Scientist: The target is the uncharacterized HIT-like protein jhp_0977 from Helicobacter pylori: MNVFEKIIQGEIPCSKILENERFLSFYDINPKAKVHALVIPKQSIQDFNGITPELMAQMTSFIFEVVEKLGIKEKGYKLLTNVGKNAGQEVMHLHFHILSGDKH

The starting antibody Fv, numbered sequentially along each chain, is: VH: QVQLVQSGAEVKKPGASVKVSCKASGYTSTRATVNWVRQAPGQGLEWMGEITVSTGFPYYDEKFQGRVTMTRDTSISTAYMELSRLRSDDTAVYYCARTVYVNGISRAYWGQGTTVTVSS VL: DIQMTQSPSFLSASVGDRVTITCRASQSVLIFLAWYQQKPEKAPKRLIYKAKRLESGVPSRFSGSGSGTEFTLTISSLQPEDFATYYCQQTINVPNTFGQGTKLEIK

Modelled complex:
Amino acid sequence: MNVFEKIIQGEIPCSKILENERFLSFYDINPKAKVHALVIPKQSIQDFNGITPELMAQMTSFIFEVVEKLGIKEKGYKLLTNVGKNAGQEVMHLHFHILSGDKH
Amino acid sequence: QVQLVQSGAEVKKPGASVKVSCKASGYTSTRATVNWVRQAPGQGLEWMGEITVSTGFPYYDEKFQGRVTMTRDTSISTAYMELSRLRSDDTAVYYCARTVYVNGISRAYWGQGTTVTVSS
Amino acid sequence: DIQMTQSPSFLSASVGDRVTITCRASQSVLIFLAWYQQKPEKAPKRLIYKAKRLESGVPSRFSGSGSGTEFTLTISSLQPEDFATYYCQQTINVPNTFGQGTKLEIK
Repeated sequence: MNVFEKIIQGEIPCSKILENERFLSFYDINPKAKVHALVIPKQSIQDFNGITPELMAQMTSFIFEVVEKLGIKEKGYKLLTNVGKNAGQEVMHLHFHILSGDKH
Repeated sequence: QVQLVQSGAEVKKPGASVKVSCKASGYTSTRATVNWVRQAPGQGLEWMGEITVSTGFPYYDEKFQGRVTMTRDTSISTAYMELSRLRSDDTAVYYCARTVYVNGISRAYWGQGTTVTVSS
Repeated sequence: DIQMTQSPSFLSASVGDRVTITCRASQSVLIFLAWYQQKPEKAPKRLIYKAKRLESGVPSRFSGSGSGTEFTLTISSLQPEDFATYYCQQTINVPNTFGQGTKLEIK
């Protein structure tokens, strides 16, 4: 059970941003920007290669809600996901990073 | 307190369409999800699909893909489910259910159900 | 799709009995399982979500347990108003499938 599955089940605390039936969003513990949020599915999916178009459509809706709650839509944000260790993926549970603003 | 009121019972012929409405009253959040669930006479609950209120983006169970359309109008806090090319085995009670998370606490509200009878 | 199988499908019990209904998922749903009570000609009522979180206003004789693929709903001392059909539902993945139901009748 990876750290994100523990967070999803409430075994490890997080700074929660938003939750629905399928997704959870929380602040990254080691932020790389003024705003650094994660969006994860509750379903165990290793990386973006394992996503379906149907799940991605649902995740997109949730990401829009997270962006709105964070107040970063007009300011702009970066949306990314790392696929595999060589790309910098450290937790083998699909997650999107939402980053906005400089860290300073 | 949130209450969901659905449109009244419908009798339809095979091949027709039906559109069921689900109006929320009281405090409502645009961060809610509206699910549609049906129950044929003497049968269990069957999930049909959902719509995210804030974006209007739907997801349908594969068995209804191509026949169902879920929409919403946030200005009147109303969700809609339309089922086309009706068959006799679409005879059921159709429920809407609204779910929302607030500070990790889930809340669920159900409409009273809408009976749809499909007969020749 | 995740299949949800309830056991038993039918249960006869007396007032005061402790009853247990089980729900098995074809794959892990973590803790994302809900329990519903439905009386004849009424909408379902959610009793429990996240496997064990009791809804507001639901009597404490109802409890849920389990995670992963096996879950239970327990009624510690059955009351006359508890005779109904009970459904589990997984909420982790679409379609959010229901179990087939367990009809709980008075003996």

Colleague: Every structure and outcome here is predicted, and none is measured.

Scientist: The first design has light-chain F32T and N96P. F32 rests against target I8 and K42, and N96 hydrogen-bonds to target R22. What is the impact on binding strength?

Colleague: Predicted strength increases greatly, and this becomes the template, the design that further changes build on. T32 only grazes target E21 and K42, as P96 does R22. Heavy-chain E50 and S54 gain hydrogen bonds to target Q58 and S61, and heavy-chain T99 meets E21. The antibody may be settling into a better fit, though neither change can be credited alone.

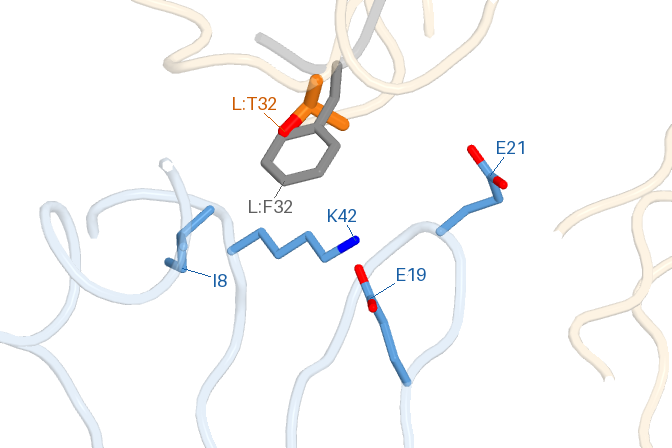
Light-chain F32T, with the old side chain gray, the new one orange, and target I8, E19, E21 and K42 blue. The close-ups each come from a single predicted structure, whose polar contacts are dashed; the discussion ignores those that don't recur across predictions.

Scientist: What do heavy-chain E50Q and light-chain T32Y mean for target engagement? E50 has a salt bridge to target R22 and a hydrogen bond to Q58, while T32 skims E21 and K42.

Colleague: Much weaker engagement is predicted, so the template stays. Q50 hydrogen-bonds to target E54, and Y32 lies against I8 and K42, bonding to the I8 backbone. Light-chain T91 loses its hydrogen bonds to target E21 and R22. A ring at position 32 may hold the light chain out of its preferred position.

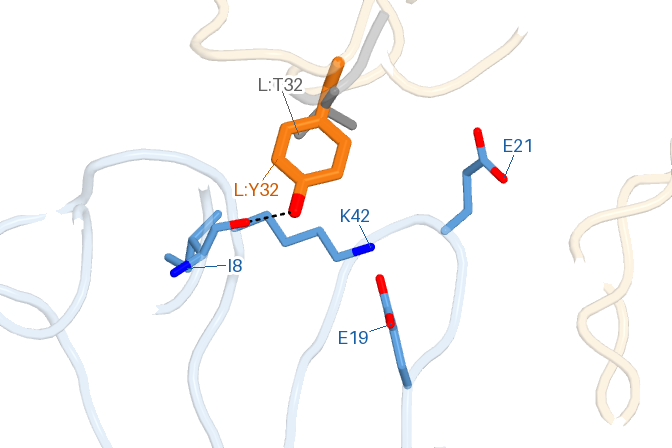
Light-chain T32Y with target I8, E19, E21 and K42.

Scientist: Do heavy-chain E50D and light-chain P96Q make the binder stick better? E50 holds target R22 and Q58, and P96 just reaches R22.

Colleague: No, predicted binding is worse. D50 keeps the salt bridge but not the Q58 bond, and Q96 hardly engages R22. Nearby heavy-chain hydrogen bonds rearrange, perhaps to accommodate the shorter acid.

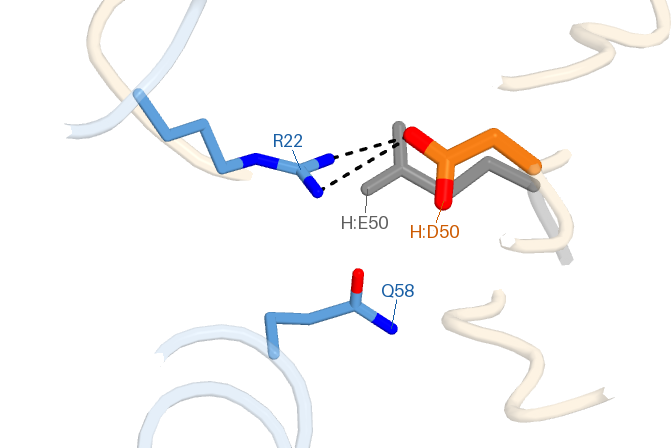
Heavy-chain E50D with target R22 and Q58.

Scientist: Does a design with heavy-chain E50L and S106N bind less or more avidly? E50 has those same partners, and S106 brushes target E21.

Colleague: Less avidly, by prediction. L50 gives up both polar interactions and only grazes Q58, while N106 makes faint contact with target N20 and E21. A hydrophobic leucine may be a poor match for the polar surroundings of R22 and Q58.

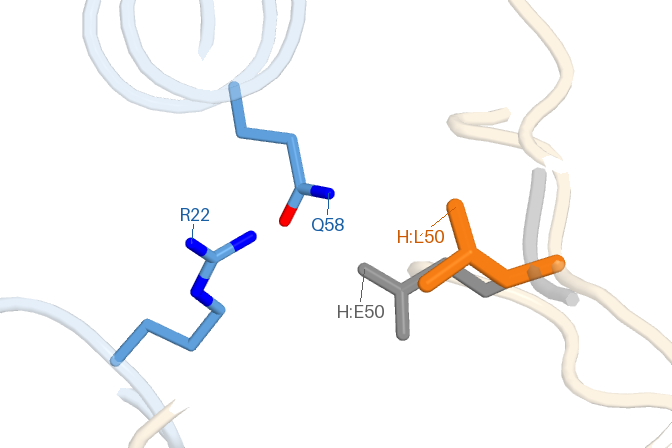
Heavy-chain E50L with target R22 and Q58.

Scientist: With light-chain I31Y and I92H, is binding tightened or loosened? I31 sits against target Q9, and I92 against K42 and Q43.

Colleague: Greatly loosened, the predictions say. The antibody cannot be placed reliably on the target, so there are no new contacts to trust. Both sites may prefer a compact aliphatic side chain to a ring, but either change could be responsible.

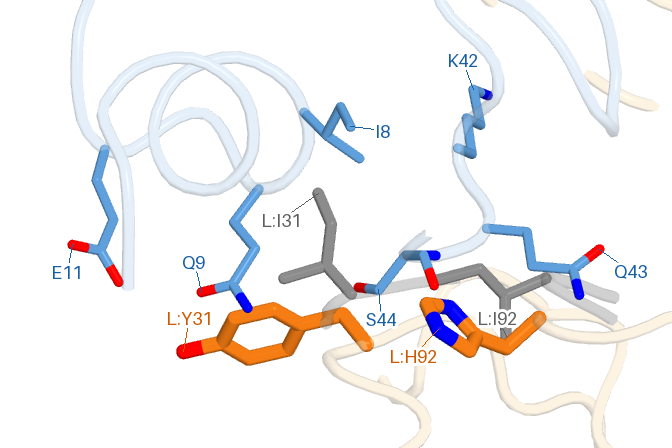
Light-chain I31Y and I92H with target residues including I8, Q9, K42 and Q43.

Scientist: How do light-chain K50Y and P96D affect binding strength? K50 forms a salt bridge with target E19 but lies near the like-charged K16, and P96 skims R22.

Colleague: Computed strength decreases sharply, again with no dependable binding arrangement. Losing the E19 bridge may cost more than relieving the repulsion saves, or aspartate may unsettle the loop around position 96.

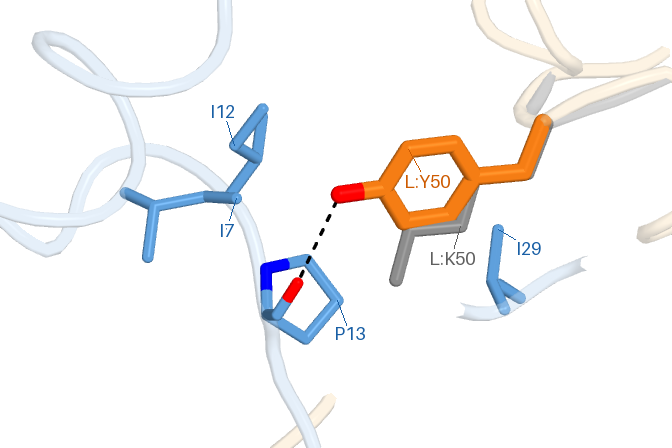
Light-chain K50Y, with the old binder laid onto the new pose, beside target I7, I12, P13 and I29.

Scientist: What happens to engagement with heavy-chain R31H and E50Q? R31 lies against target E65 and pairs with its charge, while E50 bonds to R22 and Q58.

Colleague: Engagement is expected to stay about the same, and the template is kept. H31 still touches E65, Q50 brushes target E54 and Q58, and both salt bridges go. New contacts from light-chain V94 to target R22 and E54 may compensate. Since E50Q is tolerated here, light-chain T32Y looks the likelier cause of the earlier large loss.

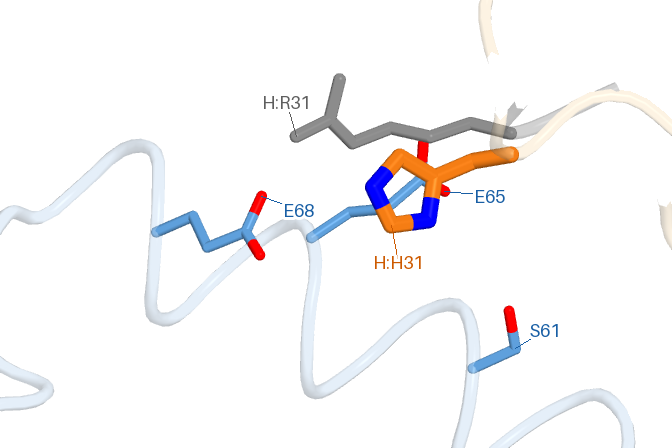
Heavy-chain R31H with target S61, E65 and E68.

Scientist: Does heavy-chain Y101W help the binder stick? Y101, in CDR-H3, covers target E19, N20 and E21 and hydrogen-bonds to E21.

Colleague: Yes, it improves predicted binding and joins the template. W101 keeps all those interactions, and light-chain T91 replaces heavy-chain T99 in packing against E21. The larger indole probably covers this stretch more fully while still supplying a hydrogen-bond donor.

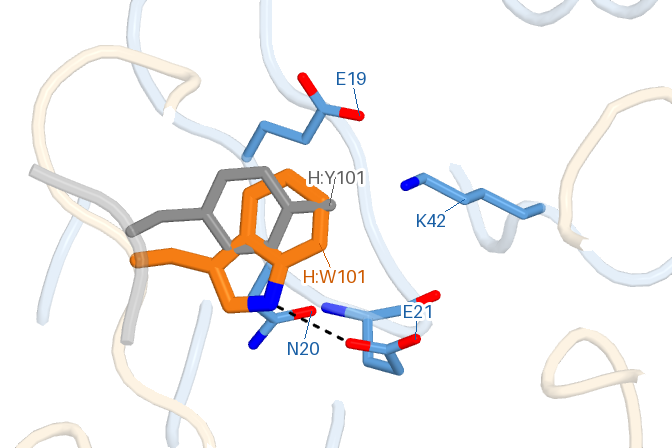
Heavy-chain Y101W with target E19, N20, E21 and K42.

Scientist: Is binding less or more avid with heavy-chain F57Y and W101H? F57 rests on target A57, and W101 spans E19 to E21.

Colleague: Less avid, as modelled. Y57 touches target P53 and E54 as well as A57, but H101 loses the E19 contact and the E21 hydrogen bond. The smaller ring at 101 plausibly costs more than the tyrosine adds.

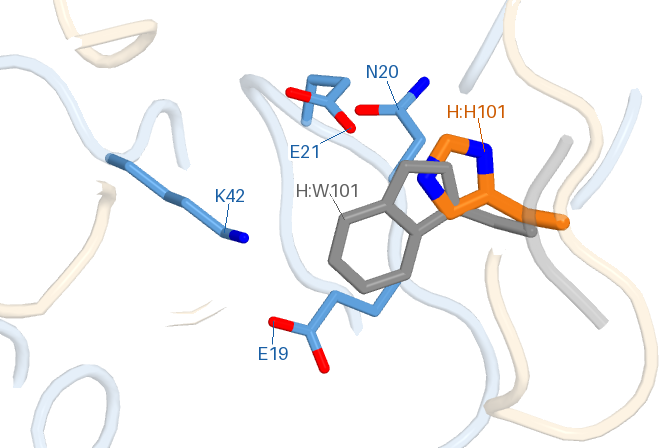
Heavy-chain W101H with target E19, N20, E21 and K42.

Scientist: Does heavy-chain N103G tighten or loosen binding? N103 only just reaches target K69.

Colleague: Seemingly neither, by prediction, so N103 stays. Glycine makes no lasting contact, and other heavy-chain contacts are both gained and lost. The asparagine side chain probably contributes little.

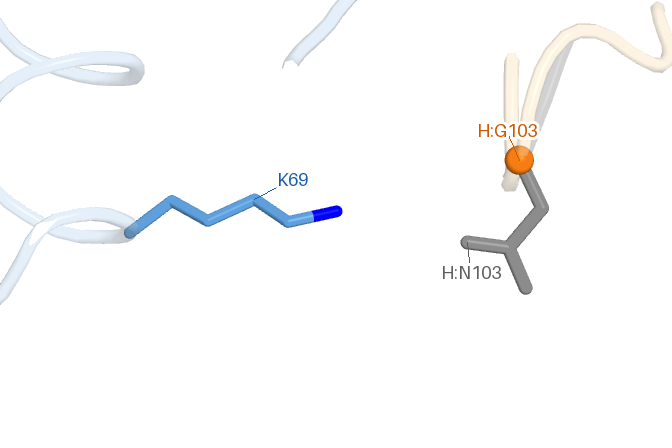
Heavy-chain N103G with target K69.

Scientist: What is the impact of heavy-chain E50N and light-chain N93S? E50 still bonds to target R22 and Q58, and N93 leans on Q43.

Colleague: Predicted binding strength increases slightly, and both changes enter the template. N50 only skims target E54 and Q58, S93 keeps the Q43 contact, and light-chain V94 gains one with E54. As with glutamine, a neutral amide at 50 seems able to do without the salt bridge, though the small gain cannot be assigned to either change.

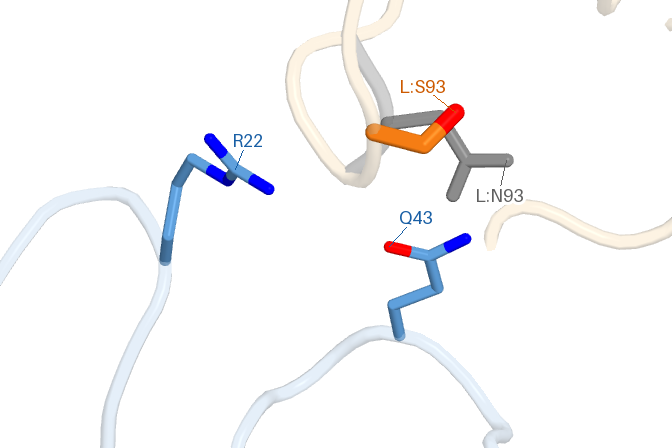
Light-chain N93S with target R22 and Q43.

Scientist: What follows for engagement from heavy-chain W101H with light-chain S93K? W101 covers target E19 to E21, bonding to E21, and S93 touches Q43.

Colleague: Weaker engagement is predicted. K93 still meets Q43. H101 keeps the E21 hydrogen bond this time but again loses E19, which suggests that the bond cannot make up for a smaller ring.

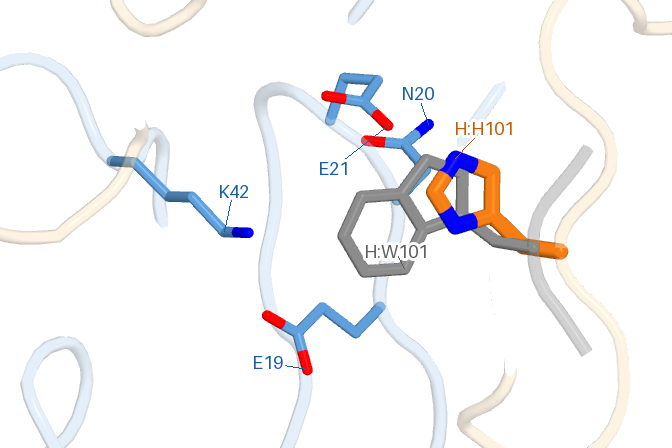
Heavy-chain W101H beside target E19, N20, E21 and K42.

Scientist: Does heavy-chain W101F alone make it stick better, replacing that same tryptophan over target E19 to E21?

Colleague: No, it makes computed binding worse. F101 contacts all three residues, but its ring cannot hydrogen-bond to E21, and light-chain T91 no longer packs there. Taken with tyrosine and histidine, this implies that both ring size and a donor matter.

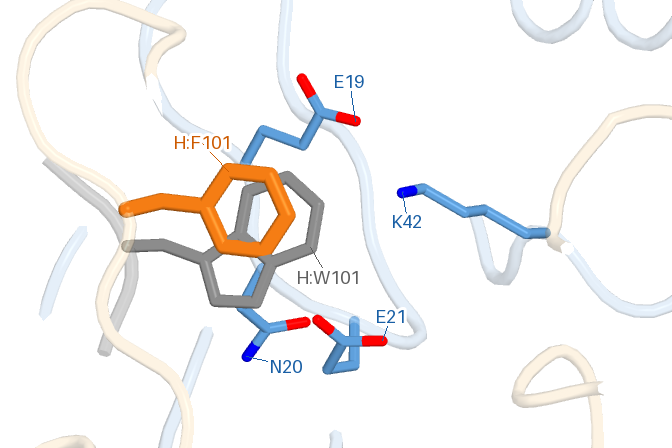
Heavy-chain W101F with target E19, N20, E21 and K42.

Scientist: Does a design with heavy-chain F57Y and light-chain S93K bind less or more avidly? In this template, F57 touches target P53 and A57, and S93 touches Q43.

Colleague: About equally avidly in the predictions, and the template stands. Y57 keeps only A57, K93 keeps Q43, and heavy-chain Y59 picks up target A57 and the P53 backbone. Both changes seem tolerated, which points to W101H as the liability in the designs that pair it with either one.

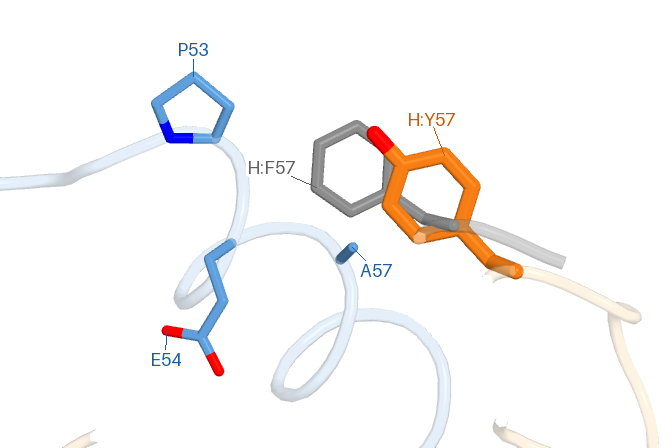
Heavy-chain F57Y with target P53, E54 and A57.

Scientist: With light-chain L30W and I31K, is binding tightened or loosened? L30 nestles against target E5, I8 and Q9, and I31 against Q9.

Colleague: Loosened, by the look of the prediction. W30 keeps the leucine's partners, reaches target M1, and hydrogen-bonds to S44 and the K42 backbone. However, K31 scarcely meets Q9, and light-chain S93 leaves target Q43. Those losses may outweigh the gains, but the contacts do not clearly explain the result.

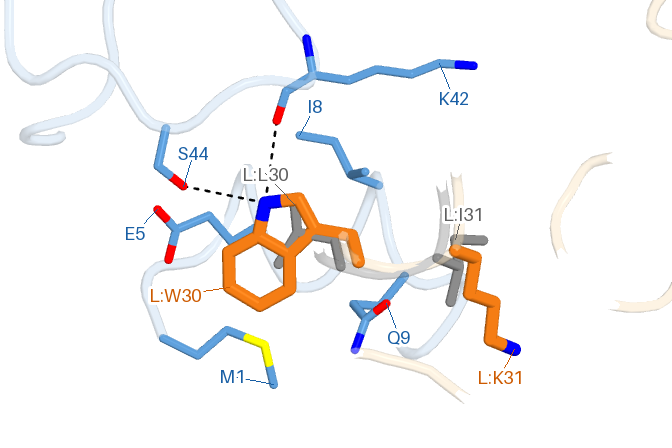
Light-chain L30W and I31K with target M1, E5, I8, Q9, K42 and S44.

Scientist: How do heavy-chain S54H and light-chain V94Y affect binding strength? S54 hydrogen-bonds to target S61, and V94 sits against E54.

Colleague: Predicted strength is essentially unaffected, so neither is kept. H54 loses the bond and grazes target F64, while Y94 lies against R22 and Q58 and hydrogen-bonds to Q58. Light-chain T91 also loses its bond to target E21, so gains and losses may cancel.

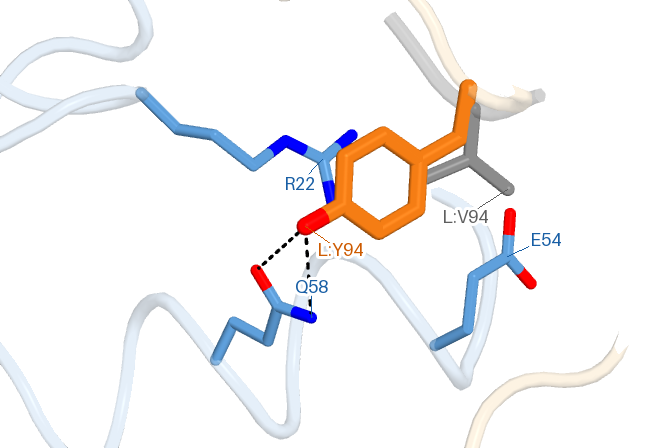
Light-chain V94Y with target R22, E54 and Q58.

Scientist: Which design is best overall?

Colleague: The one with heavy-chain E50N and Y101W and light-chain F32T, N93S and N96P. It is predicted to bind far better than the start, with a confidently modelled interface. Its sequence is: VH: QVQLVQSGAEVKKPGASVKVSCKASGYTSTRATVNWVRQAPGQGLEWMGNITVSTGFPYYDEKFQGRVTMTRDTSISTAYMELSRLRSDDTAVYYCARTVWVNGISRAYWGQGTTVTVSS VL: DIQMTQSPSFLSASVGDRVTITCRASQSVLITLAWYQQKPEKAPKRLIYKAKRLESGVPSRFSGSGSGTEFTLTISSLQPEDFATYYCQQTISVPPTFGQGTKLEIK

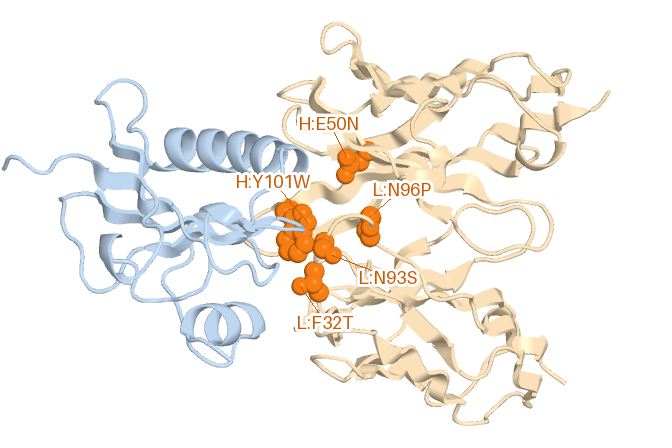
The whole final complex, with the target pale blue, the binder pale orange and the side chains that differ from the start as orange spheres.

Scientist: What does this target want from a binder?

Colleague: Most clearly, the predictions favor a large aromatic side chain with a hydrogen-bond donor at heavy-chain 101, over target E19 to E21. Tryptophan does better than tyrosine or phenylalanine, and apparently histidine. Around that acidic stretch, light-chain K50 and R46 form salt bridges with E19 and E21 respectively, and light-chain T91 hydrogen-bonds to E21.

In the light chain, they also favor a small threonine at 32 together with proline at 96, and aliphatic side chains at 30, 31 and 92 against target E5, I8, Q9, K42 and Q43. In the heavy chain, aromatic rings at 57 and 59 meet the target helix at P53, E54 and A57, and a neutral amide suffices at 50.

They argue against rings at light-chain 31, 32 and 92, the light-chain pairs K50Y with P96D and L30W with I31K, and leucine or aspartate at heavy-chain 50, though all these warnings rest on paired changes. Extra contacts at one position do not guarantee better predicted binding, so each change needs judging by what the rest of the interface keeps.